# Antibody recognition of an Anaerobacillus DUF2642 domain-containing protein

Target, the DUF2642 domain-containing protein: MNPLKKLKENSTSVSLELKIPYRGLTSVYGTILDIDEEKHSLLFYTVDFHVVEHFNLKDIDHITAGNQILSFIFVKD

Starting Fv, with heavy (HC) and light (LC) chains each numbered sequentially: VH: QVKLVQSGAEVKKPGASVKVSCKASGYTFTDYIYAWVRQAPGQGLEWIGEIDPANGKTNYAQKFQGRATMTADTSTSTVYMELSSLRSEDTAVYYCARAPKPIKKMGVWGQGTTVTVSS VL: DIQMTQSPSSLSASVGDRVTITCQASQDIRKFLNWYQQKPGKAPKLLIYYTYILQSGVPSRFSGSGSGTDYTFTISSLQPEDIATYYCQQSYDPPLTFGGGTKVEIK

Predicted complex (target, then binder):
């Protein structure tokens, strides 16, 4: 959760690399608005669709921020 | 440490121009958009415009179109706002602030620059 | 341009009171609305973005709600350090206009 909190706090532009497509995309670009640690979900602003959406952490394979890949700690029960 | 530091106070006569600087430090300068907001004495906040330093793109409120010019210098991590044809009603504190590009939340602000226009 | 009408322009309340401030946009802003606190002689401080999301370090007594054109900012229990002027700002479409502000004082 600490890496996710830094992405939220800094409003870092990221891509969510999804296990299940969202509106036909497996990679969704935008920013993390909020983190629900209890439900293990993200409130995420999608740039391509100009809408805010909830994504469950279990449905995210990894997160790309620039050329960095942030994956192995974010997906836990 | 993330911060925005603005240039010092200015006293100008009507008809002159003023150029205020805002130096960013502690982060990647070109990852953010920079907005300018002013506040006349006893008045509310007024959005002037914004600049994206990665590409130089600007947006100005219509009231300032033609009088305000925003520029960025990536080599010094500094944004500038120049206001021309000054009038007494331009007397205000001028703030710069940064916002993330996808979400325009102004979370980091400069200390403000007082500009006084008097005849 | 999107106009932001904020009310009231000022209010007085006692410590511990619930304080409510409203903002109305001239068109649907899709919840892209921020709230700022400003104390005399200081730069504004972001409290809330996207209607209800607290900026890091902001106390939980501050909250926001709304949709469409109508938005509300609430202080659940007013504290002495909350004496300030509060501004809404739409962040949907430039120019990113502010409301007129609400000056909050302690009785």
């Amino acid at each position: 959760m600490n890496p996710l909190k830094k992405l939220k706090e800094n409003s870092t532009s990221v891509s969510l690399e999804l296990k299940i497509p969202y509106r036909g995309l497996t990679s969704v670009y935008g920013t993390i608005l909020d983190i629900d640690e209890e439900k293990h979900s993200l409130l995420f602003y999608t740039v391509d669709f100009h809408v805010v959406e909830h994504f469950n952490l279990k449905d995210i394979d990894h997160i790309t921020a620039g050329n960095q890949i942030l994956s192995f700690i974010f997906v836990k029960d | 440490q993330v911060k925005l530091v603005q240039s010092g106070a200015e006293v100008k006569k009507p008809g002159a121009s003023v150029k205020v600087s805002c130096k960013a430090s502690g982060y990647t300068f070109t990852d953010y958009i920079y907005a300018w907001v002013r506040q006349a004495p006893g008045q509310g906040l007024e959005w002037i415009g914004e600049i994206d330093p990665a590409n130089g793109k600007t947006n100005y409120a219509q009231k300032f179109q033609g009088r305000a010019t925003m520029t960025a210098d990536t080599s010094t991590s500094t944004v500038y706002m120049e206001l021309s044809s000054l009038r007494s009603e331009d007397t205000a504190v001028y703030y710069c602030a940064r916002a993330p590009k996808p979400i325009k939340k102004m979370g980091v602000w400069g200390q403000g620059t007082t500009v006084t226009v008097s005849s | 341009d999107i106009q932001m009408t904020q009310s009231p322009s000022s209010l007085s309340a006692s410590v511990g009171d619930r304080v409510t401030i409203t903002c109305q946009a001239s068109q649907d802003i899709r919840k892209f609305l921020n709230w700022y606190q400003q104390k005399p002689g200081k730069a504004p401080k972001l409290l809330i973005y996207y209607t209800y999301i607290l900026q890091s370090g902001v106390p939980s007594r501050f909250s926001g709600s709304g949709s469409g054109t109508d938005y509300t900012f609430t202080i659940s229990s007013l504290q002495p350090e909350d004496i300030a002027t509060y501004y809404c700002q739409q962040s949907y479409d430039p120019p990113l206009t502010f409301g007129g502000g609400t000056k909050v004082e302690i009785k």

Every structure and binding outcome here comes from computation rather than experiment.

## The light chain and the target's strands

With LC F32→I, the first step, predicted binding weakens. In CDR-L1, the phenylalanine lies against Y45 on a target strand, whereas the isoleucine cannot be placed reliably. A flat ring probably suits that tyrosine better than a branched aliphatic group does. The starting design remains the template, the best design so far and the base for the next edit.

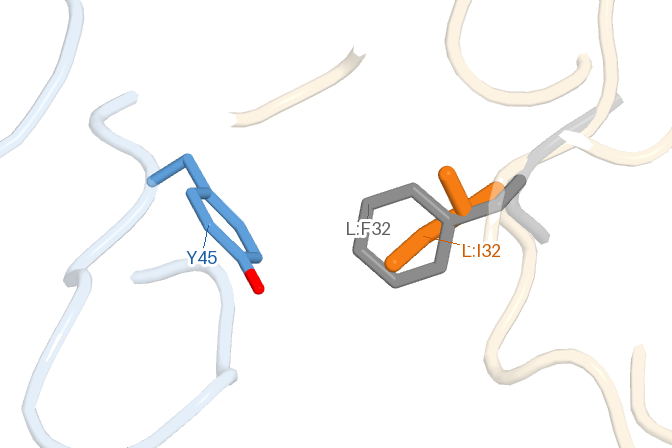
LC F32→I beside target Y45, with the old side chain gray, the new one orange and the target blue. Each close-up shows one of several predicted models, with close polar atoms joined by dashes; the text follows the consensus of the predictions, so the two can differ.

For LC Y50→F, the model expects binding to hold. This CDR-L2 tyrosine covers the hydrophobic target residues L33, L43 and V52, and phenylalanine still reaches L33 and V52. The hydroxyl and the L43 contact appear dispensable, but without a gain the template keeps tyrosine.

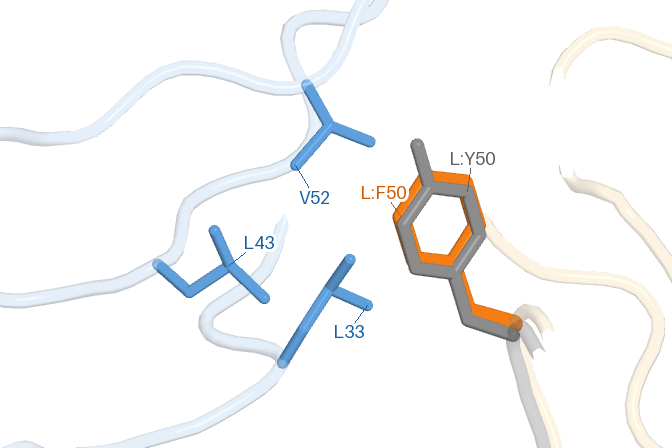
LC Y50→F with target L33, L43 and V52.

LC R30→T likely leaves complex formation unaffected. The CDR-L1 arginine only grazes target H50 and V51, so little seems to be lost when the shorter threonine makes no lasting contact. Arginine stays.

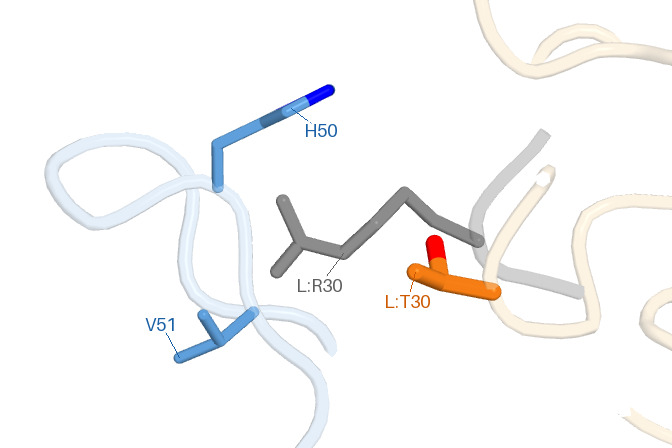
LC R30→T with target H50 and V51.

Introduced into this binder, LC S56→G is predicted to be neutral for binding. The CDR-L2 serine just brushes E9 in a target helix, which suggests a peripheral role, and the glycine's placement is uncertain. The template is unchanged.

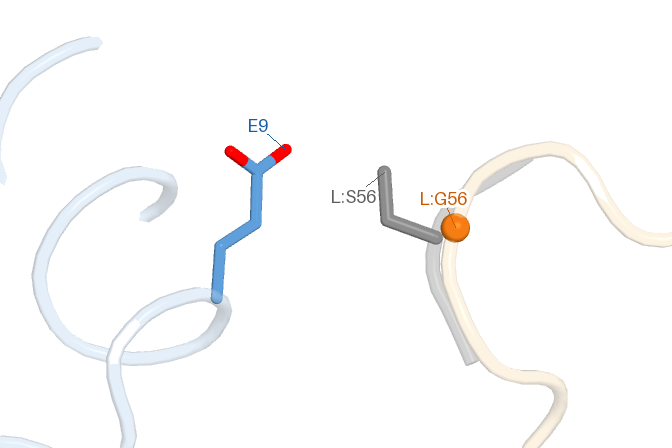
LC S56→G near target E9.

## Around target L33

With HC K104→I, predicted binding improves. The CDR-H3 lysine has no stable partner on the target, while isoleucine settles against T31, L33 and Y45. Its neighbors give way: HC P102 loses target T31, and HC I103 loses T31 and L33. A branched hydrocarbon at this position apparently covers the largely nonpolar patch well enough to repay those losses. The edit enters the template.

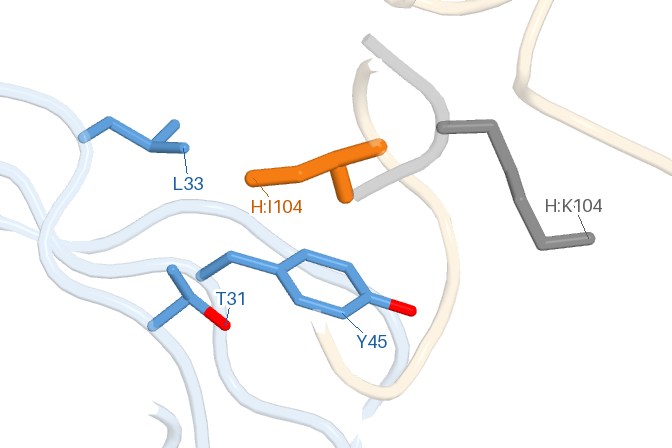
HC K104→I with target T31, L33 and Y45.

For LC Y49→R, the model expects binding to fall sharply. This framework tyrosine both rests on target L33 and hydrogen-bonds to its backbone, but arginine finds no dependable position. Although arginine can donate hydrogen bonds, its flexible, charged side chain is probably a poor substitute for a rigid ring beside a leucine. Tyrosine is retained.

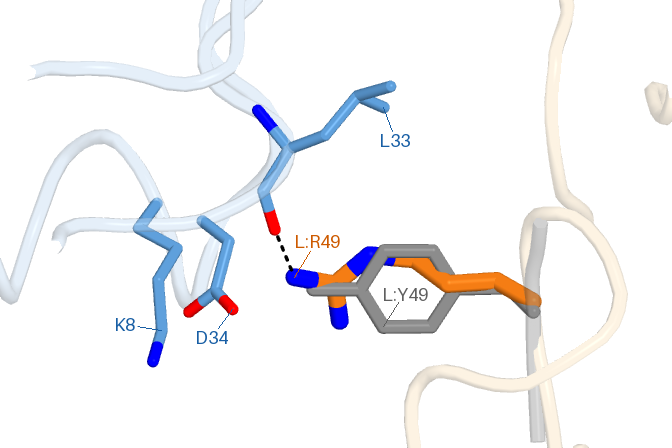
LC Y49→R with target K8, L33 and D34.

## The target's N10–S13 segment and the strands nearby

HC Y32→L likely makes little difference to complex formation. The CDR-H1 tyrosine touches target N10 and hydrogen-bonds to its backbone. Leucine leans on target S11 instead, and HC K105 loses its hydrogen bond to that serine. The new packing may offset the lost polar contacts. The template keeps tyrosine.

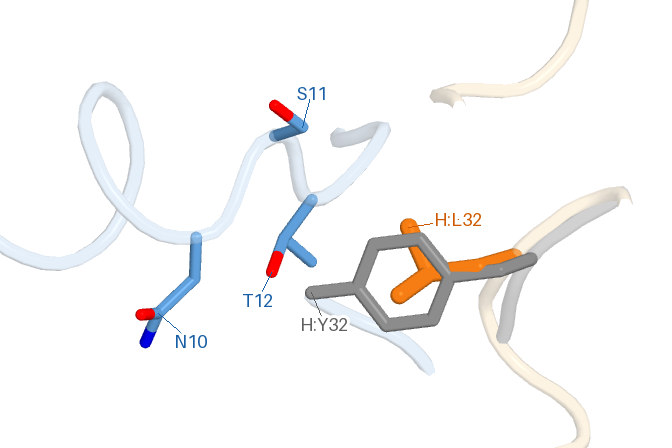
HC Y32→L with target N10, S11 and T12.

Introduced into this binder, HC K105→L is a large improvement for predicted binding. In CDR-H3, lysine's hydrogen bond to target S11 gives way to leucine packing against the same residue. HC Y32 also gains a hydrogen bond and packing with target T12, and HC P100 reaches target T31. Lysine is costly to strip of water, so replacing it may let the surrounding loops sit more snugly. The edit is carried forward.

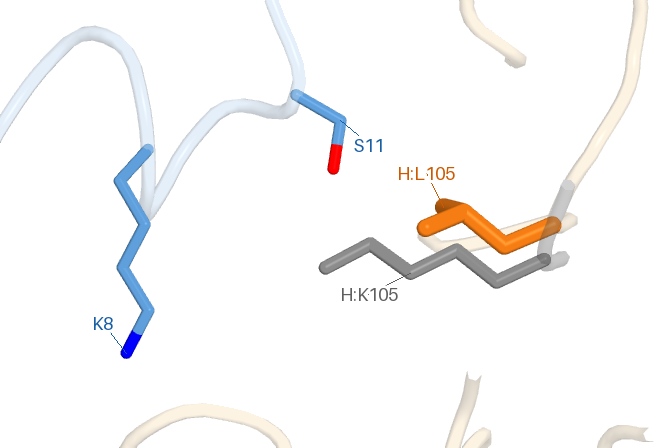
HC K105→L with target K8 and S11.

With LC Y92→F, modelled binding holds steady. Either ring at this CDR-L3 position lies against target H50, though the backbone hydrogen bond to H50 is absent with phenylalanine. Neither that bond nor the hydroxyl seems decisive, and the edit is not adopted.

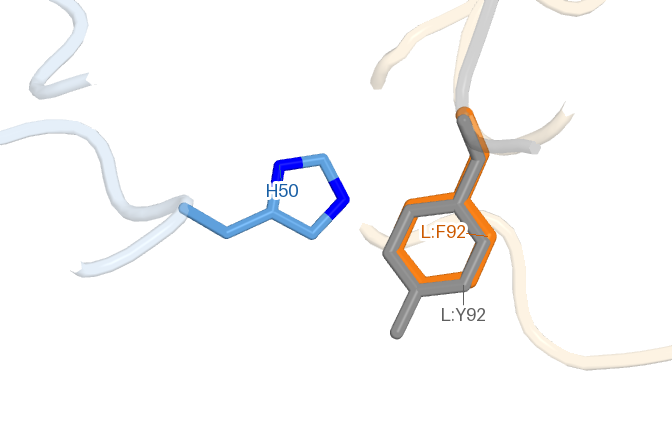
LC Y92→F beside target H50.

For HC Y32→A, the model expects binding to drop steeply. In the current template, the tyrosine hydrogen-bonds to the target's N10 backbone and to T12, and also rests against T12. Alanine has no well-defined pose, and a methyl group is presumably too short to replace these contacts. The template stands.

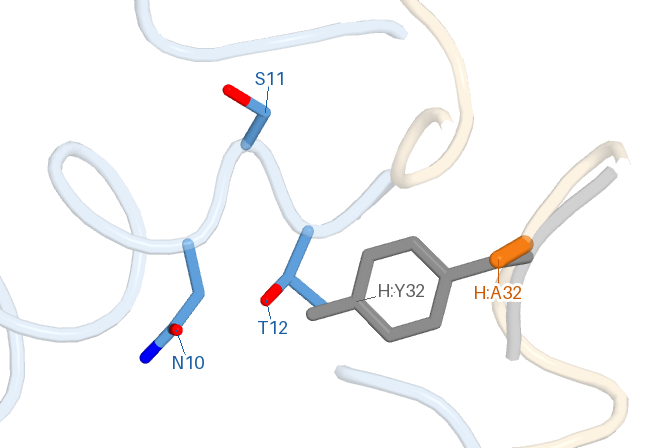
HC Y32→A, laid onto the earlier design's pose, with target N10, S11 and T12.

HC P102→W likely disfavors complex formation strongly. The CDR-H3 proline contacts target Y45 and V47, and tryptophan keeps both while adding Y29. The contacts alone do not explain the loss, although the bulky indole may strain the loop's fit. The edit is discarded.

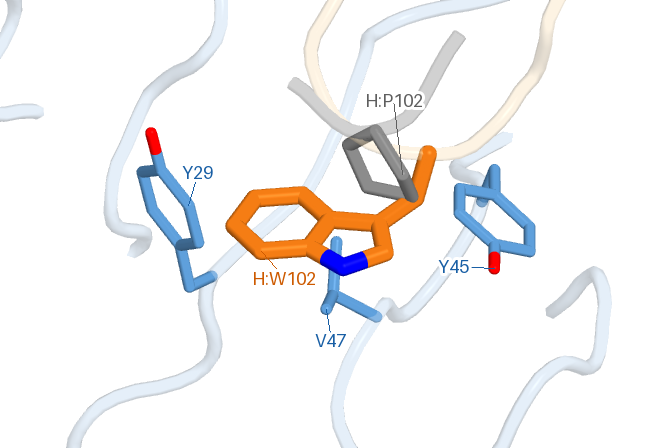
HC P102→W with target Y29, Y45 and V47.

Introduced into this binder, HC Y32→N is a major setback for predicted binding. Asparagine only skims target N10 and reproduces neither the tyrosine's hydrogen bonds nor its packing on T12. Polarity without reach appears insufficient, so tyrosine remains.

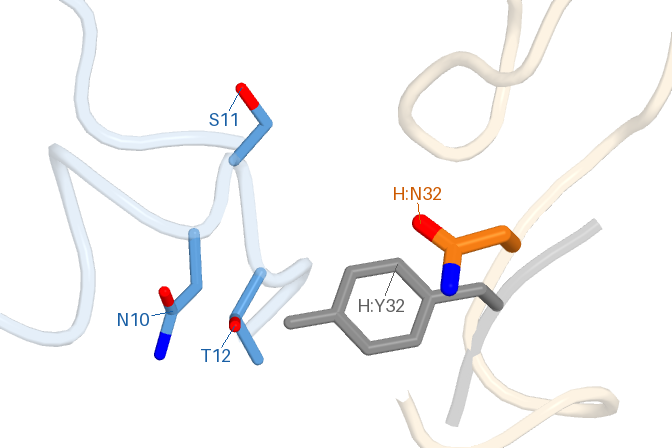
HC Y32→N with target N10, S11 and T12.

With HC Y32→W, predicted binding weakens. Tryptophan spreads over target N10, S11 and T12 but lacks the tyrosine's hydrogen bonds. Packing may explain why it costs less than alanine or asparagine. Leucine's neutral result belongs to an earlier template, in which tyrosine does not yet engage T12. The template again keeps tyrosine.

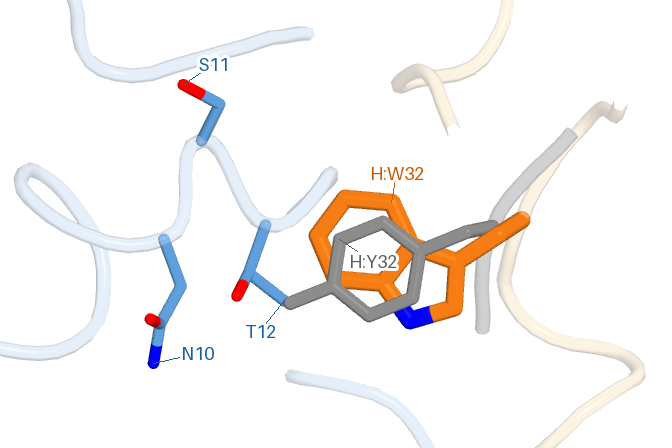
HC Y32→W with target N10, S11 and T12.

## CDR-L3 and target H50

For LC Y92→D, the model expects binding to rise. The tyrosine's packing and backbone hydrogen bond with target H50 disappear, and aspartate makes no persistent contact at this step. LC R30, however, now presses against H50. The smaller, acidic residue may make room for that arginine or help orient it, though the contacts leave the cause open. The edit joins the template.

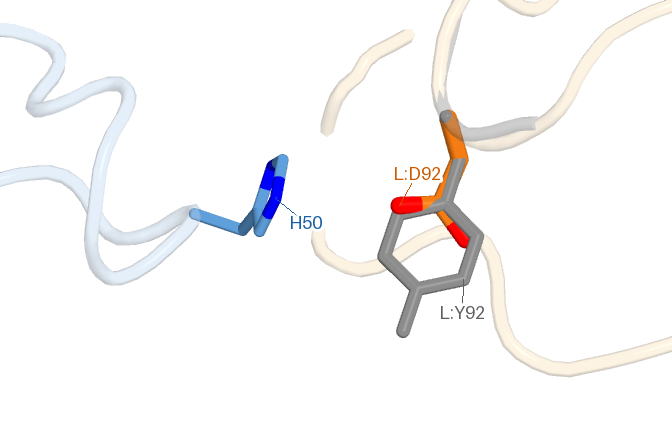
LC Y92→D beside target H50.

## CDR-H3 between the target's loops and strands

HC P102→G likely favors complex formation. Glycine only grazes target Y45 and V47, where proline packs. Elsewhere, HC K101 gains packing with target S13 and LC F32 with V51, while HC I104 loses it with T31 and LC R30 with H50. Given the tryptophan result, a small, flexible residue here plausibly lets other parts of the interface settle. Glycine is carried forward.

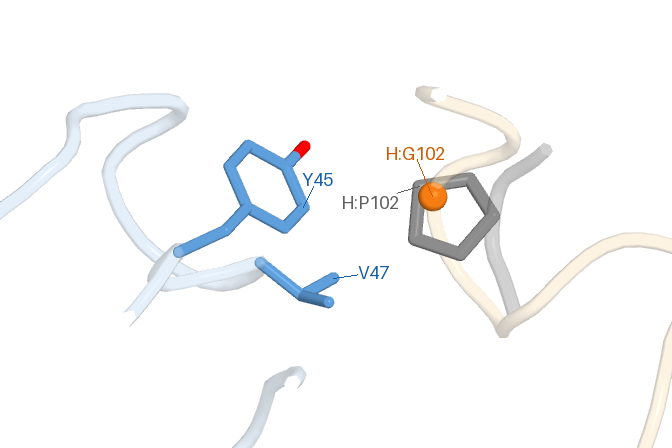
HC P102→G with target Y45 and V47.

Introduced into this binder, HC K101→G is a predicted setback for binding. The backbone hydrogen bond to target S13 survives, but the lysine's packing against S13 and Y29 is gone. Its long side chain probably supplies useful surface, and adjacent glycines may also leave the loop too mobile. Lysine stays.

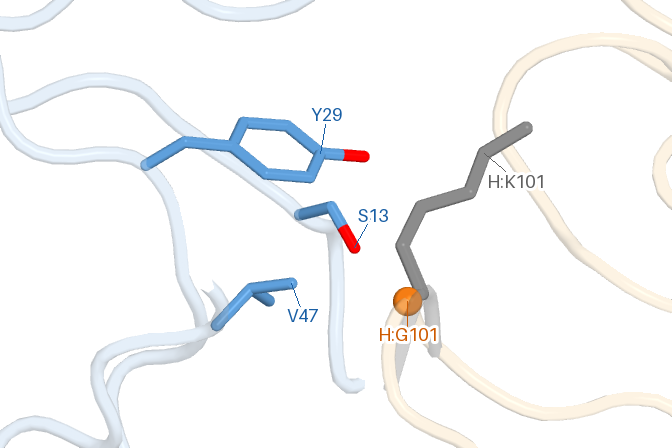
HC K101→G with target S13, Y29 and V47.

With HC P100→N, computed binding weakens. Proline fits against target S11 and T31, and asparagine exchanges this for a hydrogen bond to T31. The bond apparently cannot make up for the ring's packing or its restraint on the backbone. The template keeps proline.

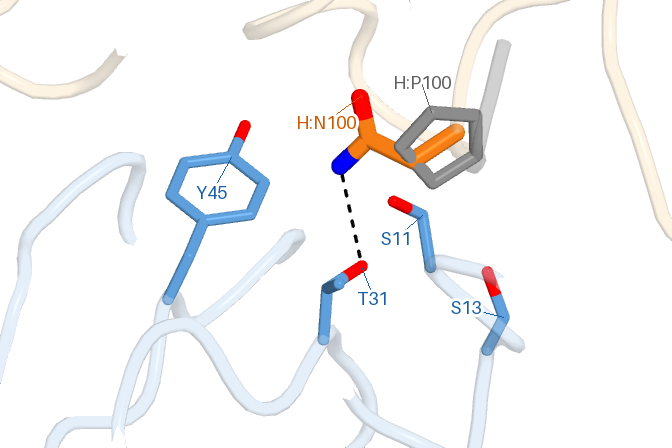
HC P100→N with target S11, S13, T31 and Y45.

## The interface as a whole

The best design carries HC P102→G + HC K104→I + HC K105→L + LC Y92→D. It is predicted to bind far better than the start, and its interface is modelled with confidence. In this complex, LC R30 hydrogen-bonds to the backbone of target H50, and LC D92 makes a backbone hydrogen bond to the same histidine.

Final sequence: VH: QVKLVQSGAEVKKPGASVKVSCKASGYTFTDYIYAWVRQAPGQGLEWIGEIDPANGKTNYAQKFQGRATMTADTSTSTVYMELSSLRSEDTAVYYCARAPKGIILMGVWGQGTTVTVSS VL: DIQMTQSPSSLSASVGDRVTITCQASQDIRKFLNWYQQKPGKAPKLLIYYTYILQSGVPSRFSGSGSGTDYTFTISSLQPEDIATYYCQQSDDPPLTFGGGTKVEIK

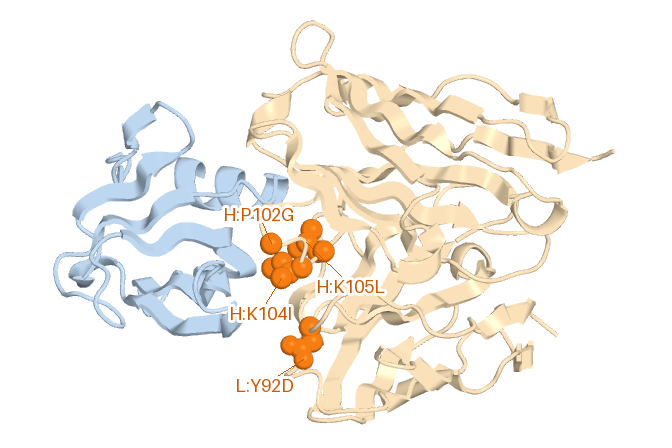
The whole final complex, with the target pale blue, the binder pale orange and side chains that differ from the start as orange spheres.

Over the target's strands, the predictions favor aromatic and hydrophobic cover: phenylalanine at LC 32 and isoleucine at HC 104 against Y45, and tyrosine at LC 49 bonded to the backbone of L33. Either tyrosine or phenylalanine serves at LC 50, alongside LC I53 on target L33 and D34. Near target H50, they prefer aspartate to a ring at LC 92.

Along target N10–S13, they favor tyrosine at HC 32 for its reach and hydrogen bonds, with HC R98 also bonding to the N10 backbone. CDR-H3 fares best with proline at HC 100, lysine at HC 101, glycine at HC 102 and leucine at HC 105.

They disfavor lysine at HC 104 or HC 105, tryptophan at HC 102, and removing the ring from LC 32 or LC 49. They also weigh against short side chains or tryptophan at HC 32, and against giving up the packing at HC 100 or HC 101, even where a hydrogen bond is gained or kept.